The target is a cyclic nucleotide-binding domain-containing protein from Streptomycetaceae, and the surface its binder covers has two main parts. One is a helix that displays leucines and a tyrosine among several arginines. The other is a patch of strands and loops, largely nonpolar but with a few charged side chains. The binder is a helical miniprotein of 82 residues.

Target sequence: MSRPGPVPSTGLIGSLPPGHRERLLTLAHEVDHPALTRLFEEGGRADRFWIVRTGTVALDIHLPGRGPAVVETIGAGGLVGWSWLCPPHEWHLGAETRSQVEAWQFDAAEVRAVCAAHPEFGLPLVTLVAETIGRRLRATRTRLLDLYGPQPGAPSP

Starting binder sequence: HSYDKELEEEVKELVELLMKEAGVDSKEKFDRLVKGLVKFFKGSLKMSEPEYQKLIKLTADVLKLSEEKAEELLVELAANFS

Co-folded model of the target and the binder:
């Protein structure tokens, strides 16, 4: 069966070298979900993960007494969750589709095993995941500075 | 438990950053905020509404934020624990 649709040029998938991308996708199962489909819950086992091909997934966190709050939205080429990579492989956010979503679904243990067996494939992939985590941390620091907001006249270095 | 230790260290690093930006230097406030945030990020589904409200008030007080901004901060920080 041929794979439908183009591979996104954005996000994690777009940043992989073409050969690595092709190899990763051989491990994928294509899935199609309507909007408002819960992919995982906080506290669940992170035994699968997704890369979005089309559509949008929201990551959320439960606020006691208020319900879920959207933390981030993930579009084409983006990685839905990275807790699968390192122990304890447990989700600390939930994920729900915001639109109809076509995605590549992966078995986390299988991907980890392939990465371990083939470092030339695994290292670039894990590096991109680590870079994604790092960008999120830096973005968080920038937003935190905005909360306290240097005003005109703030001290300079 | 290795997860609990790693989560606690990540929270400590974030609280250090936050308190530095807020101009607050207090071990008591640091310890209280770390404890509350660790509990929240370990499992917000397991936190009662009164406990959550206390955390919001503590976060607001320690970091000199409104409660609304403190809640926004918790949501923002959650992105670091996915």
């Amino acid at each position: 069966m041929s794979r439908p649709g183009p591979v996104p040029s954005t996000g994690l998938i777009g940043s992989l070298p073409p050969g690595h991308r092709e190899r990763l996708l051989t491990l994928a199962h294509e899935v199609d979900h309507p909007a408002l489909t819960r992919l995982f819950e906080e506290g669940g086992r992170a035994d699968r993960f997704w890369i979005v091909r089309t559509g949008t997934v929201a990551l959320d966190i439960h606020l006691p007494g208020r319900g879920p709050a959207v933390v981030e939205t993930i579009g084409a080429g983006g990685l839905v969750g990275w807790s699968w990579l390192c122990p304890p492989h447990e989700w600390h956010l939930g994920a729900e589709t915001r639109s109809q979503v076509e995605a590549w679904q992966f078995d986390a243990a299988e991907v980890r095993a392939v990465c371990a067996a083939h470092p030339e494939f695994g290292l670039p992939l894990v590096t991109l995941v680590a870079e994604t985590i790092g960008r999120r941390l830096r973005a968080t620091r920038t937003r935190l500075l905005d909360l306290y907001g240097p005003q005109p006249g703030a001290p300079s270095p | 438990h290795s997860y609990d230790k790693e989560l606690e260290e990540e929270v400590k690093e974030l609280v250090e950053l936050l308190m530095k930006e807020a101009g607050v230097d207090s071990k008591e406030k640091f310890d209280r905020l770390v404890k509350g945030l660790v509990k929240f990020f370990k499992g917000s589904l397991k936190m009662s509404e009164p406990e959550y409200q206390k955390l919001i008030k503590l976060t607001a007080d320690v970091l000199k934020l409104s409660e609304e901004k403190a809640e926004e901060l918790l949501v923002e920080l959650a992105a670091n624990f996915s």

All the structures and changes in binding described here are computed, not measured. Each step applies one or more mutations to the parent, meaning the best design so far, and is judged against it. Mutations are always in the binder.

What happens when L7M in helix 1 is combined with E49A in helix 3?

Result: The pair is predicted to strengthen binding and becomes the parent. The binder's L7 has no consistent partner, whereas the longer, more flexible M7 reaches target H92. Binder A78 also picks up target V71. Meanwhile, A49 gives up most of the contact that glutamate makes with target P64 and G65. Methionine looks like the source of the gain, although this step cannot separate the two mutations.

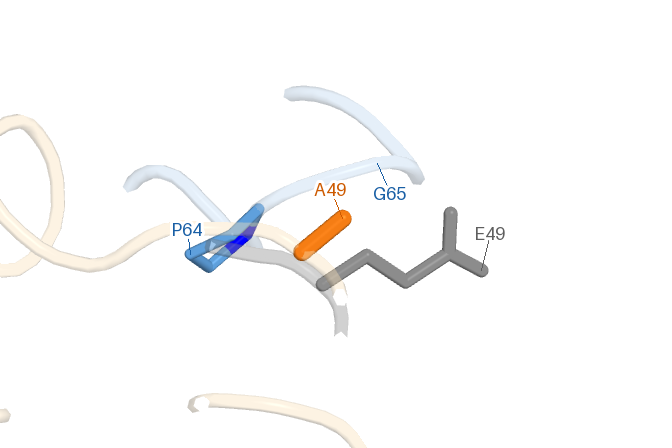
E49A beside target P64 and G65, with the old side chain in gray, the new one in orange and target residues in blue. Throughout, dashed lines are the polar contacts of just the one model drawn; the description keeps to bonds found in a majority of the models.

How does the binder respond to F40S in helix 2 together with A49Q?

Result: This variant ranks far worse, and the parent stays. In the parent, F40 rests against target I61 and L63, while A49 only grazes the target. The variant cannot be placed reliably, so its contacts are unknown. A plausible explanation is that a small, polar serine cannot cover those nonpolar strand residues as an aromatic ring does, though A49Q may contribute.

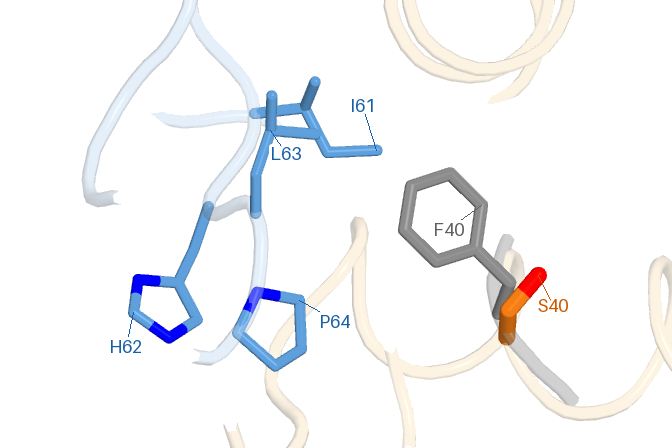
F40S near target I61, H62, L63 and P64, with the variant laid onto the parent's pose.

What does L77D do in helix 4?

Result: It is predicted to destabilize the complex severely and is dropped. The binder's L77 meets target L144, leucine against leucine, and with aspartate there no dependable binding arrangement emerges. The likely cost is twofold: a hydrophobic contact disappears, and a charge that prefers water is set against a nonpolar surface.

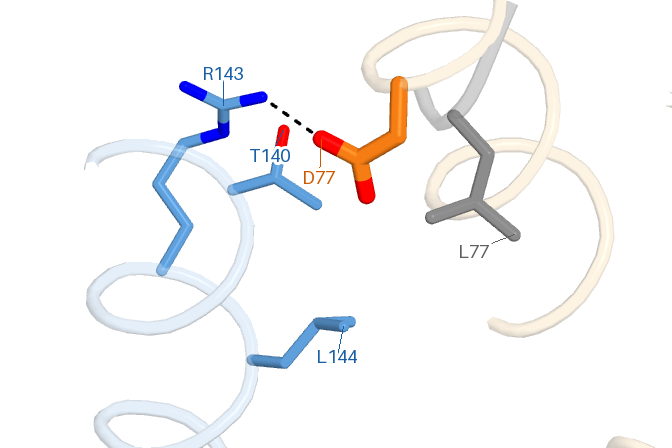
L77D with target T140, R143 and L144.

What is the effect of E6Y in helix 1?

Result: The mutation is predicted to be advantageous and is carried forward. E6 makes no lasting contact, but Y6 lies against target W82, and a tyrosine ring offers tryptophan a much broader surface than glutamate does. Along the same binder helix, Y3 gains contact with target H92 and L14 with target R141, which suggests that this whole stretch settles more closely.

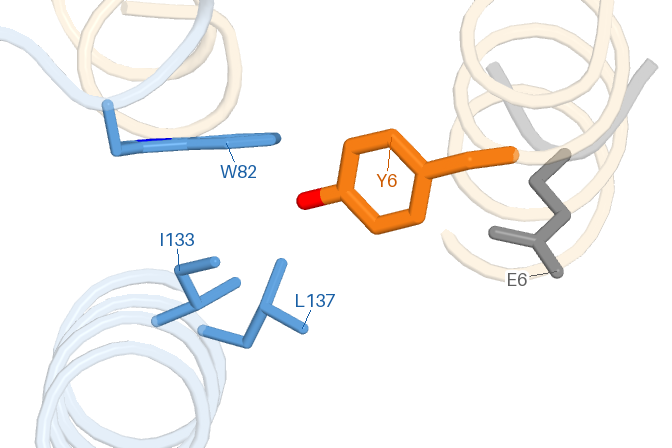
E6Y with target W82, I133 and L137.

How does L73A, in helix 4, compare with the parent?

Result: It ranks better and becomes the new parent. L73 presses against target L144 and L147, which A73 hardly reaches. Elsewhere, binder E72 gains contact with target L147 and binder S82 forms a backbone-to-backbone hydrogen bond with target S83, while binder E10 loses its salt bridge to target R141. One reading is that the leucine crowds this spot, and trimming it lets neighboring residues seat themselves better.

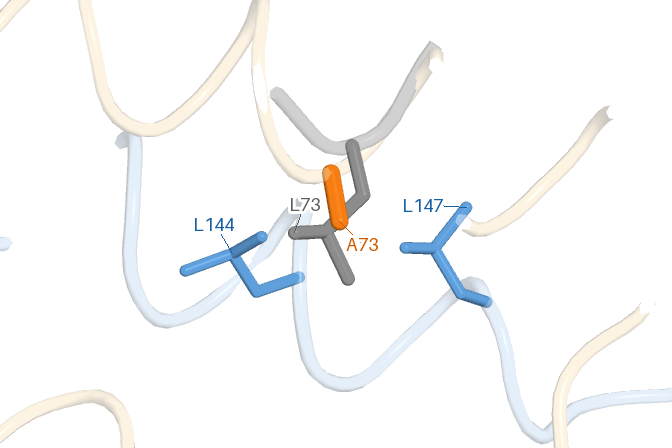
L73A beside target L144 and L147.

Does K42R in helix 2 make a difference?

Result: The swap is predicted to be tolerated, with no real change in rank, so the parent keeps K42. Both lysine and arginine only brush target H92. The positive charge is preserved and neither side chain does much at the interface, which fits the neutral outcome.

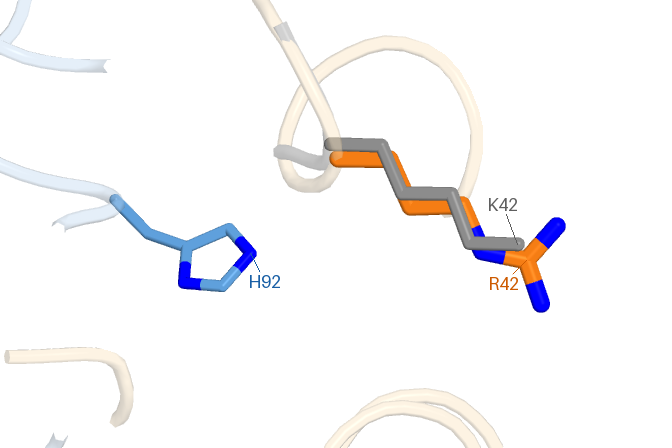
K42R near target H92.

What comes of making F40V, E71F and E76K at once?

Result: Together they are predicted to weaken binding greatly, and none is kept. In the parent, F40 touches target I61, while E71 and E76 form salt bridges with target R66 and R143, respectively. The variant has no trustworthy placement to inspect. Still, each mutation carries a chemical risk: valine shrinks a hydrophobic contact, phenylalanine removes a complementary charge, and lysine brings a positive charge toward an arginine. Their shares of the damage cannot be told apart.

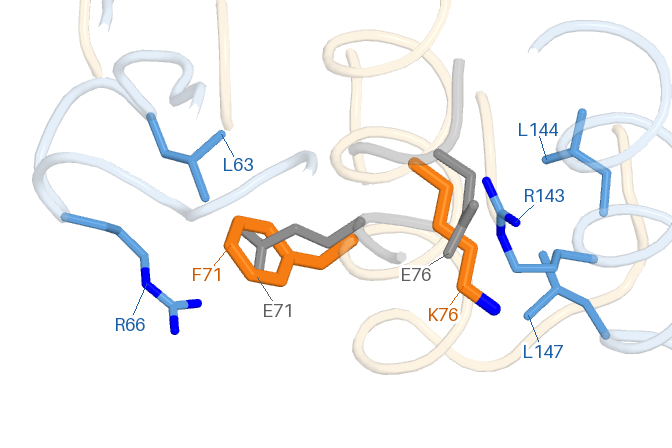
E71F and E76K with target L63, R66, R143, L144 and L147, the variant laid onto the parent's pose.

What about N80P and S82A at the binder's C-terminal end?

Result: The variant ranks about level with the parent and is not adopted. P80 retains contact with target L137 and T140 but lacks the asparagine's hydrogen bonds to them, and its backbone bonds to target W82 instead. A82 keeps a backbone bond to target W82 and contact with target L93, adds target L59, and loses the serine's other hydrogen bonds. Gains and losses may roughly cancel. Proline is probably also easier to accommodate at the end of a helix than in its middle.

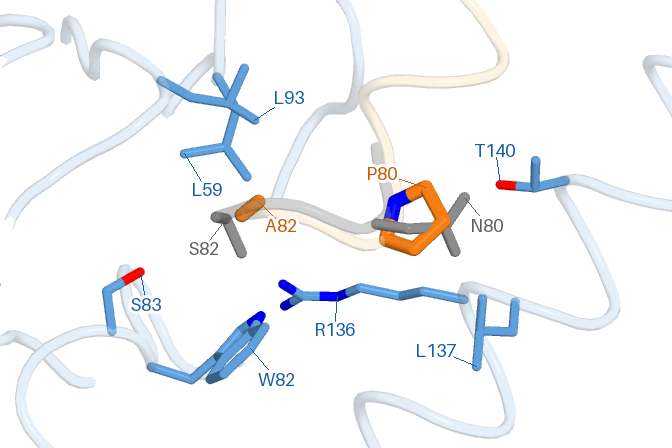
S82A and N80P among target L59, W82, S83, L93, R136, L137 and T140.

What happens when A49E alone restores the starting glutamate?

Result: Predicted binding is essentially unchanged, and the parent retains A49. Glutamate again lies along target P64 and G65, where alanine makes only glancing contact, but that extra surface seems to be worth little. This supports the idea that L7M supplies the benefit in the first step.

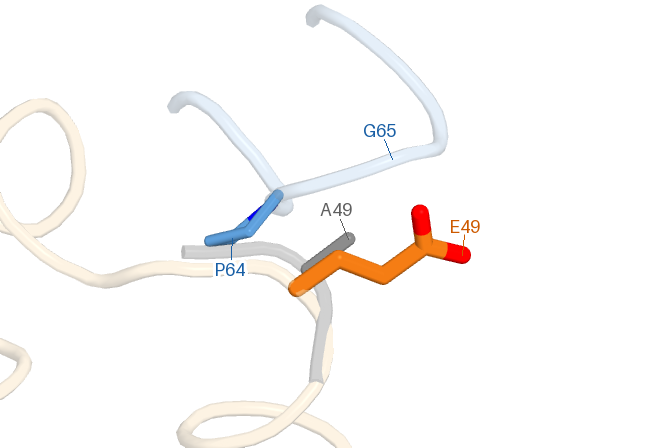
A49E beside target P64 and G65.

How does the design fare with M7S?

Result: The mutation is predicted to weaken binding, so M7 stays. Serine does not maintain the methionine's contact with target H92, and losses spread along helix 1. Binder Y3 loses a backbone hydrogen bond to target P87, Y6 parts from target W82, and E10 from target L137. Since leucine also lacks a steady contact here, methionine's reach may be what helps hold this end of the helix in place.

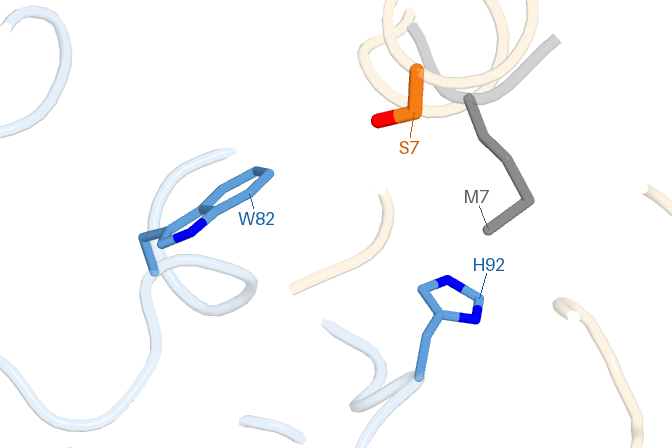
M7S with target W82 and H92.

Where does V75I, in helix 4, leave the design?

Result: It ranks about the same, and the parent is unchanged. V75 sits against target L63 and V71, and isoleucine keeps both while extending to target A69. There appears to be room for the extra carbon, but no clear reward for it.

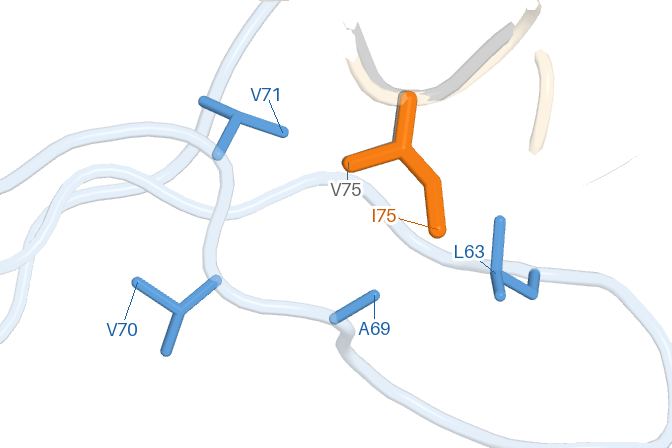
V75I with target L63, A69, V70 and V71.

What is the combined effect of L63F, A73L and S82G?

Result: The set is predicted to be highly damaging and is discarded. Binder F63 preserves a backbone hydrogen bond to target Y148 and adds packing against it. L73 returns to target L144, and G82 retains only a backbone bond to target W82, giving up target S83 and L93. Some contacts appear elsewhere, but binder L14, F41 and L65 lose target L144, I61 and L147, respectively. A73L reverses an earlier gain and glycine may loosen the tail, so both are suspects, though neither is tested alone here.

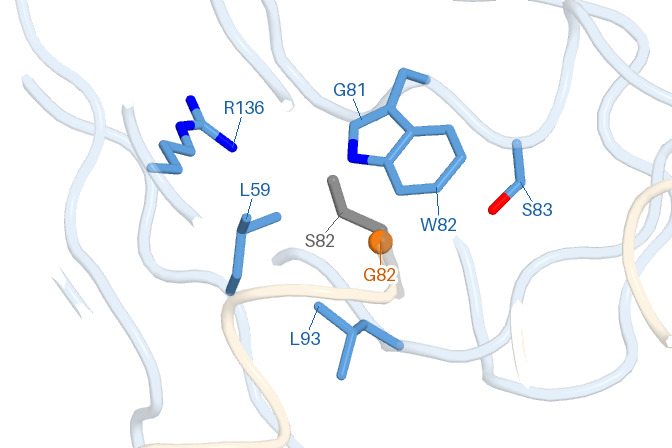
S82G among target L59, G81, W82, S83, L93 and R136.

How does the interface take A78I in helix 4?

Result: A78I ranks far worse than the parent and is set aside. Alanine nestles against target I61 and V71, whereas isoleucine touches only I61. Binder F40 also loses target I61, and binder M7 and E10 lose target H92 and L137. When a larger residue leads to less contact, crowding is a reasonable inference: the branched side chain may prop the binder away from the strands.

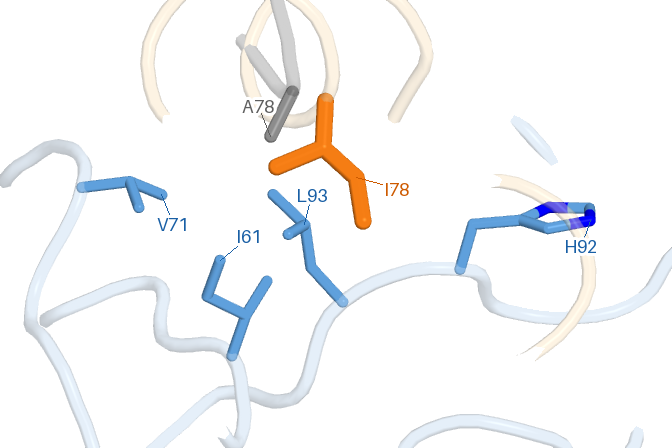
A78I with target I61, V71, H92 and L93.

What do E10T, A49E and L77I do together?

Result: They are predicted to stabilize the complex, and all three enter the parent. T10 has less contact with target L137 than E10 does, E49 regains target P64 and G65, and I77 preserves the nonpolar contact with target L144. Binder Y3 gains target C86, while binder N80 loses its packing against target T140. A49E is neutral alone, which points toward the other two mutations or the combination, but the contacts offer no clear explanation.

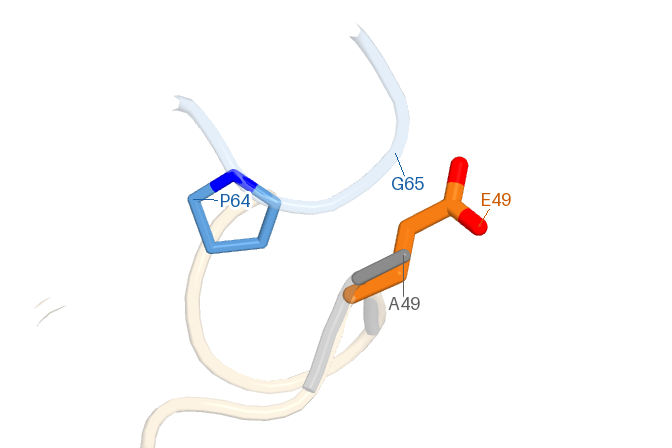
A49E next to target P64 and G65.

Does T10V change the picture?

Result: It is predicted to be neutral, and T10 remains. Threonine and valine are similar in shape, and both only skim target L137. Exchanging a hydroxyl for a methyl group seems to matter little with so slight a contact.

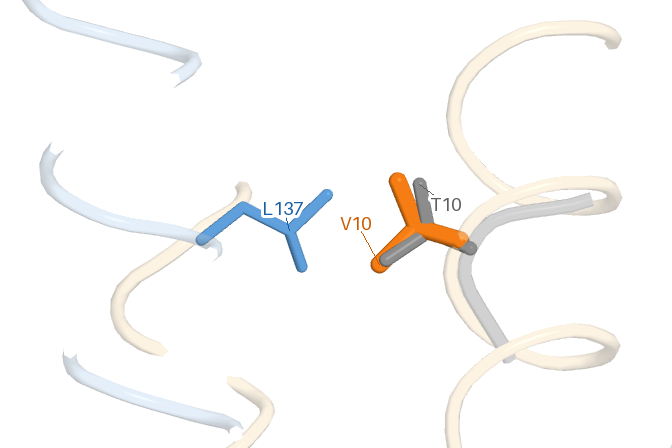
T10V near target L137.

What happens with A78V?

Result: Valine is predicted to destabilize the complex, so the parent keeps alanine. Like isoleucine, V78 holds on to target I61 but loses V71. Binder M7 loses target H92 and binder F41 loses target I61, and new contacts, including binder A79 with target V71, apparently fail to compensate. The penalty is milder than that of A78I on the previous parent, as expected if space here is tight.

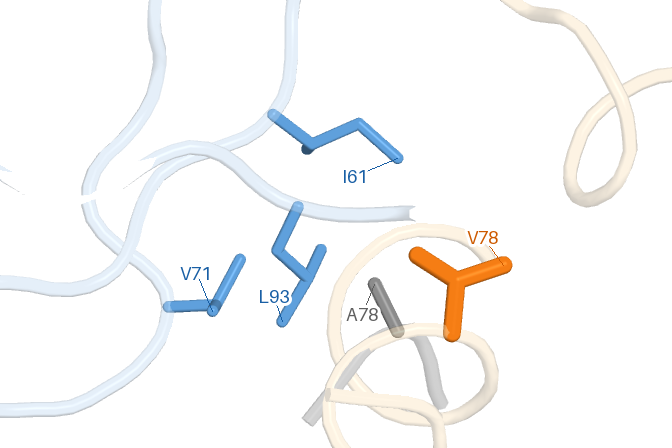
A78V with target I61, V71 and L93.

The best design overall is the one produced by E10T, A49E and L77I. It ranks far better than the start and has a confidently predicted interface. Its net mutations are E6Y, L7M, E10T, L73A and L77I, since position 49 ends as it begins.

Final binder sequence: HSYDKYMEETVKELVELLMKEAGVDSKEKFDRLVKGLVKFFKGSLKMSEPEYQKLIKLTADVLKLSEEKAEEALVEIAANFS

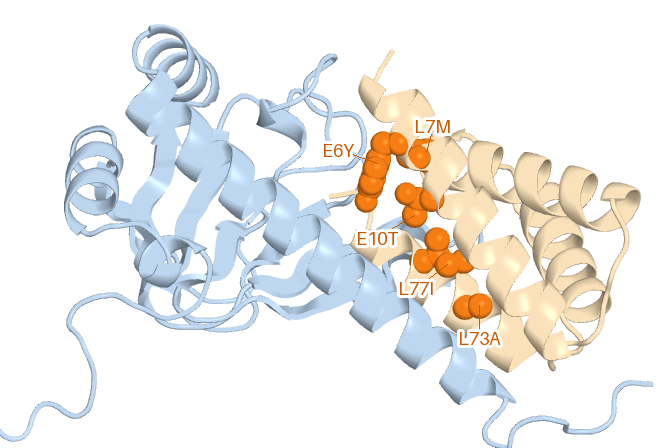
The final complex, with the target in pale blue, the binder in pale orange and the side chains that differ from the start as orange spheres.

For this target, the predictions favor side chains with reach at the start of binder helix 1: an aromatic residue at position 6 for target W82, and methionine at 7 for target H92. They also favor a nonpolar leucine or isoleucine at 77 against target L144, and small alanines at 73 and 78, where the surfaces seem to come close. The best design keeps F40 on target I61, and E71 and E76 paired with target R66 and R143, although the evidence for these three comes from combined mutations.

Binder positions 10, 42, 49 and 75 accept the substitutions tested singly, and the tail tolerates N80P with S82A. The changes to avoid, by these predictions, are aspartate at 77, serine at 7 and added bulk at 73 or 78. Shrinking F40, replacing the two paired glutamates or ending the chain in glycine also calls for caution, as each appears in a variant that ranks far worse.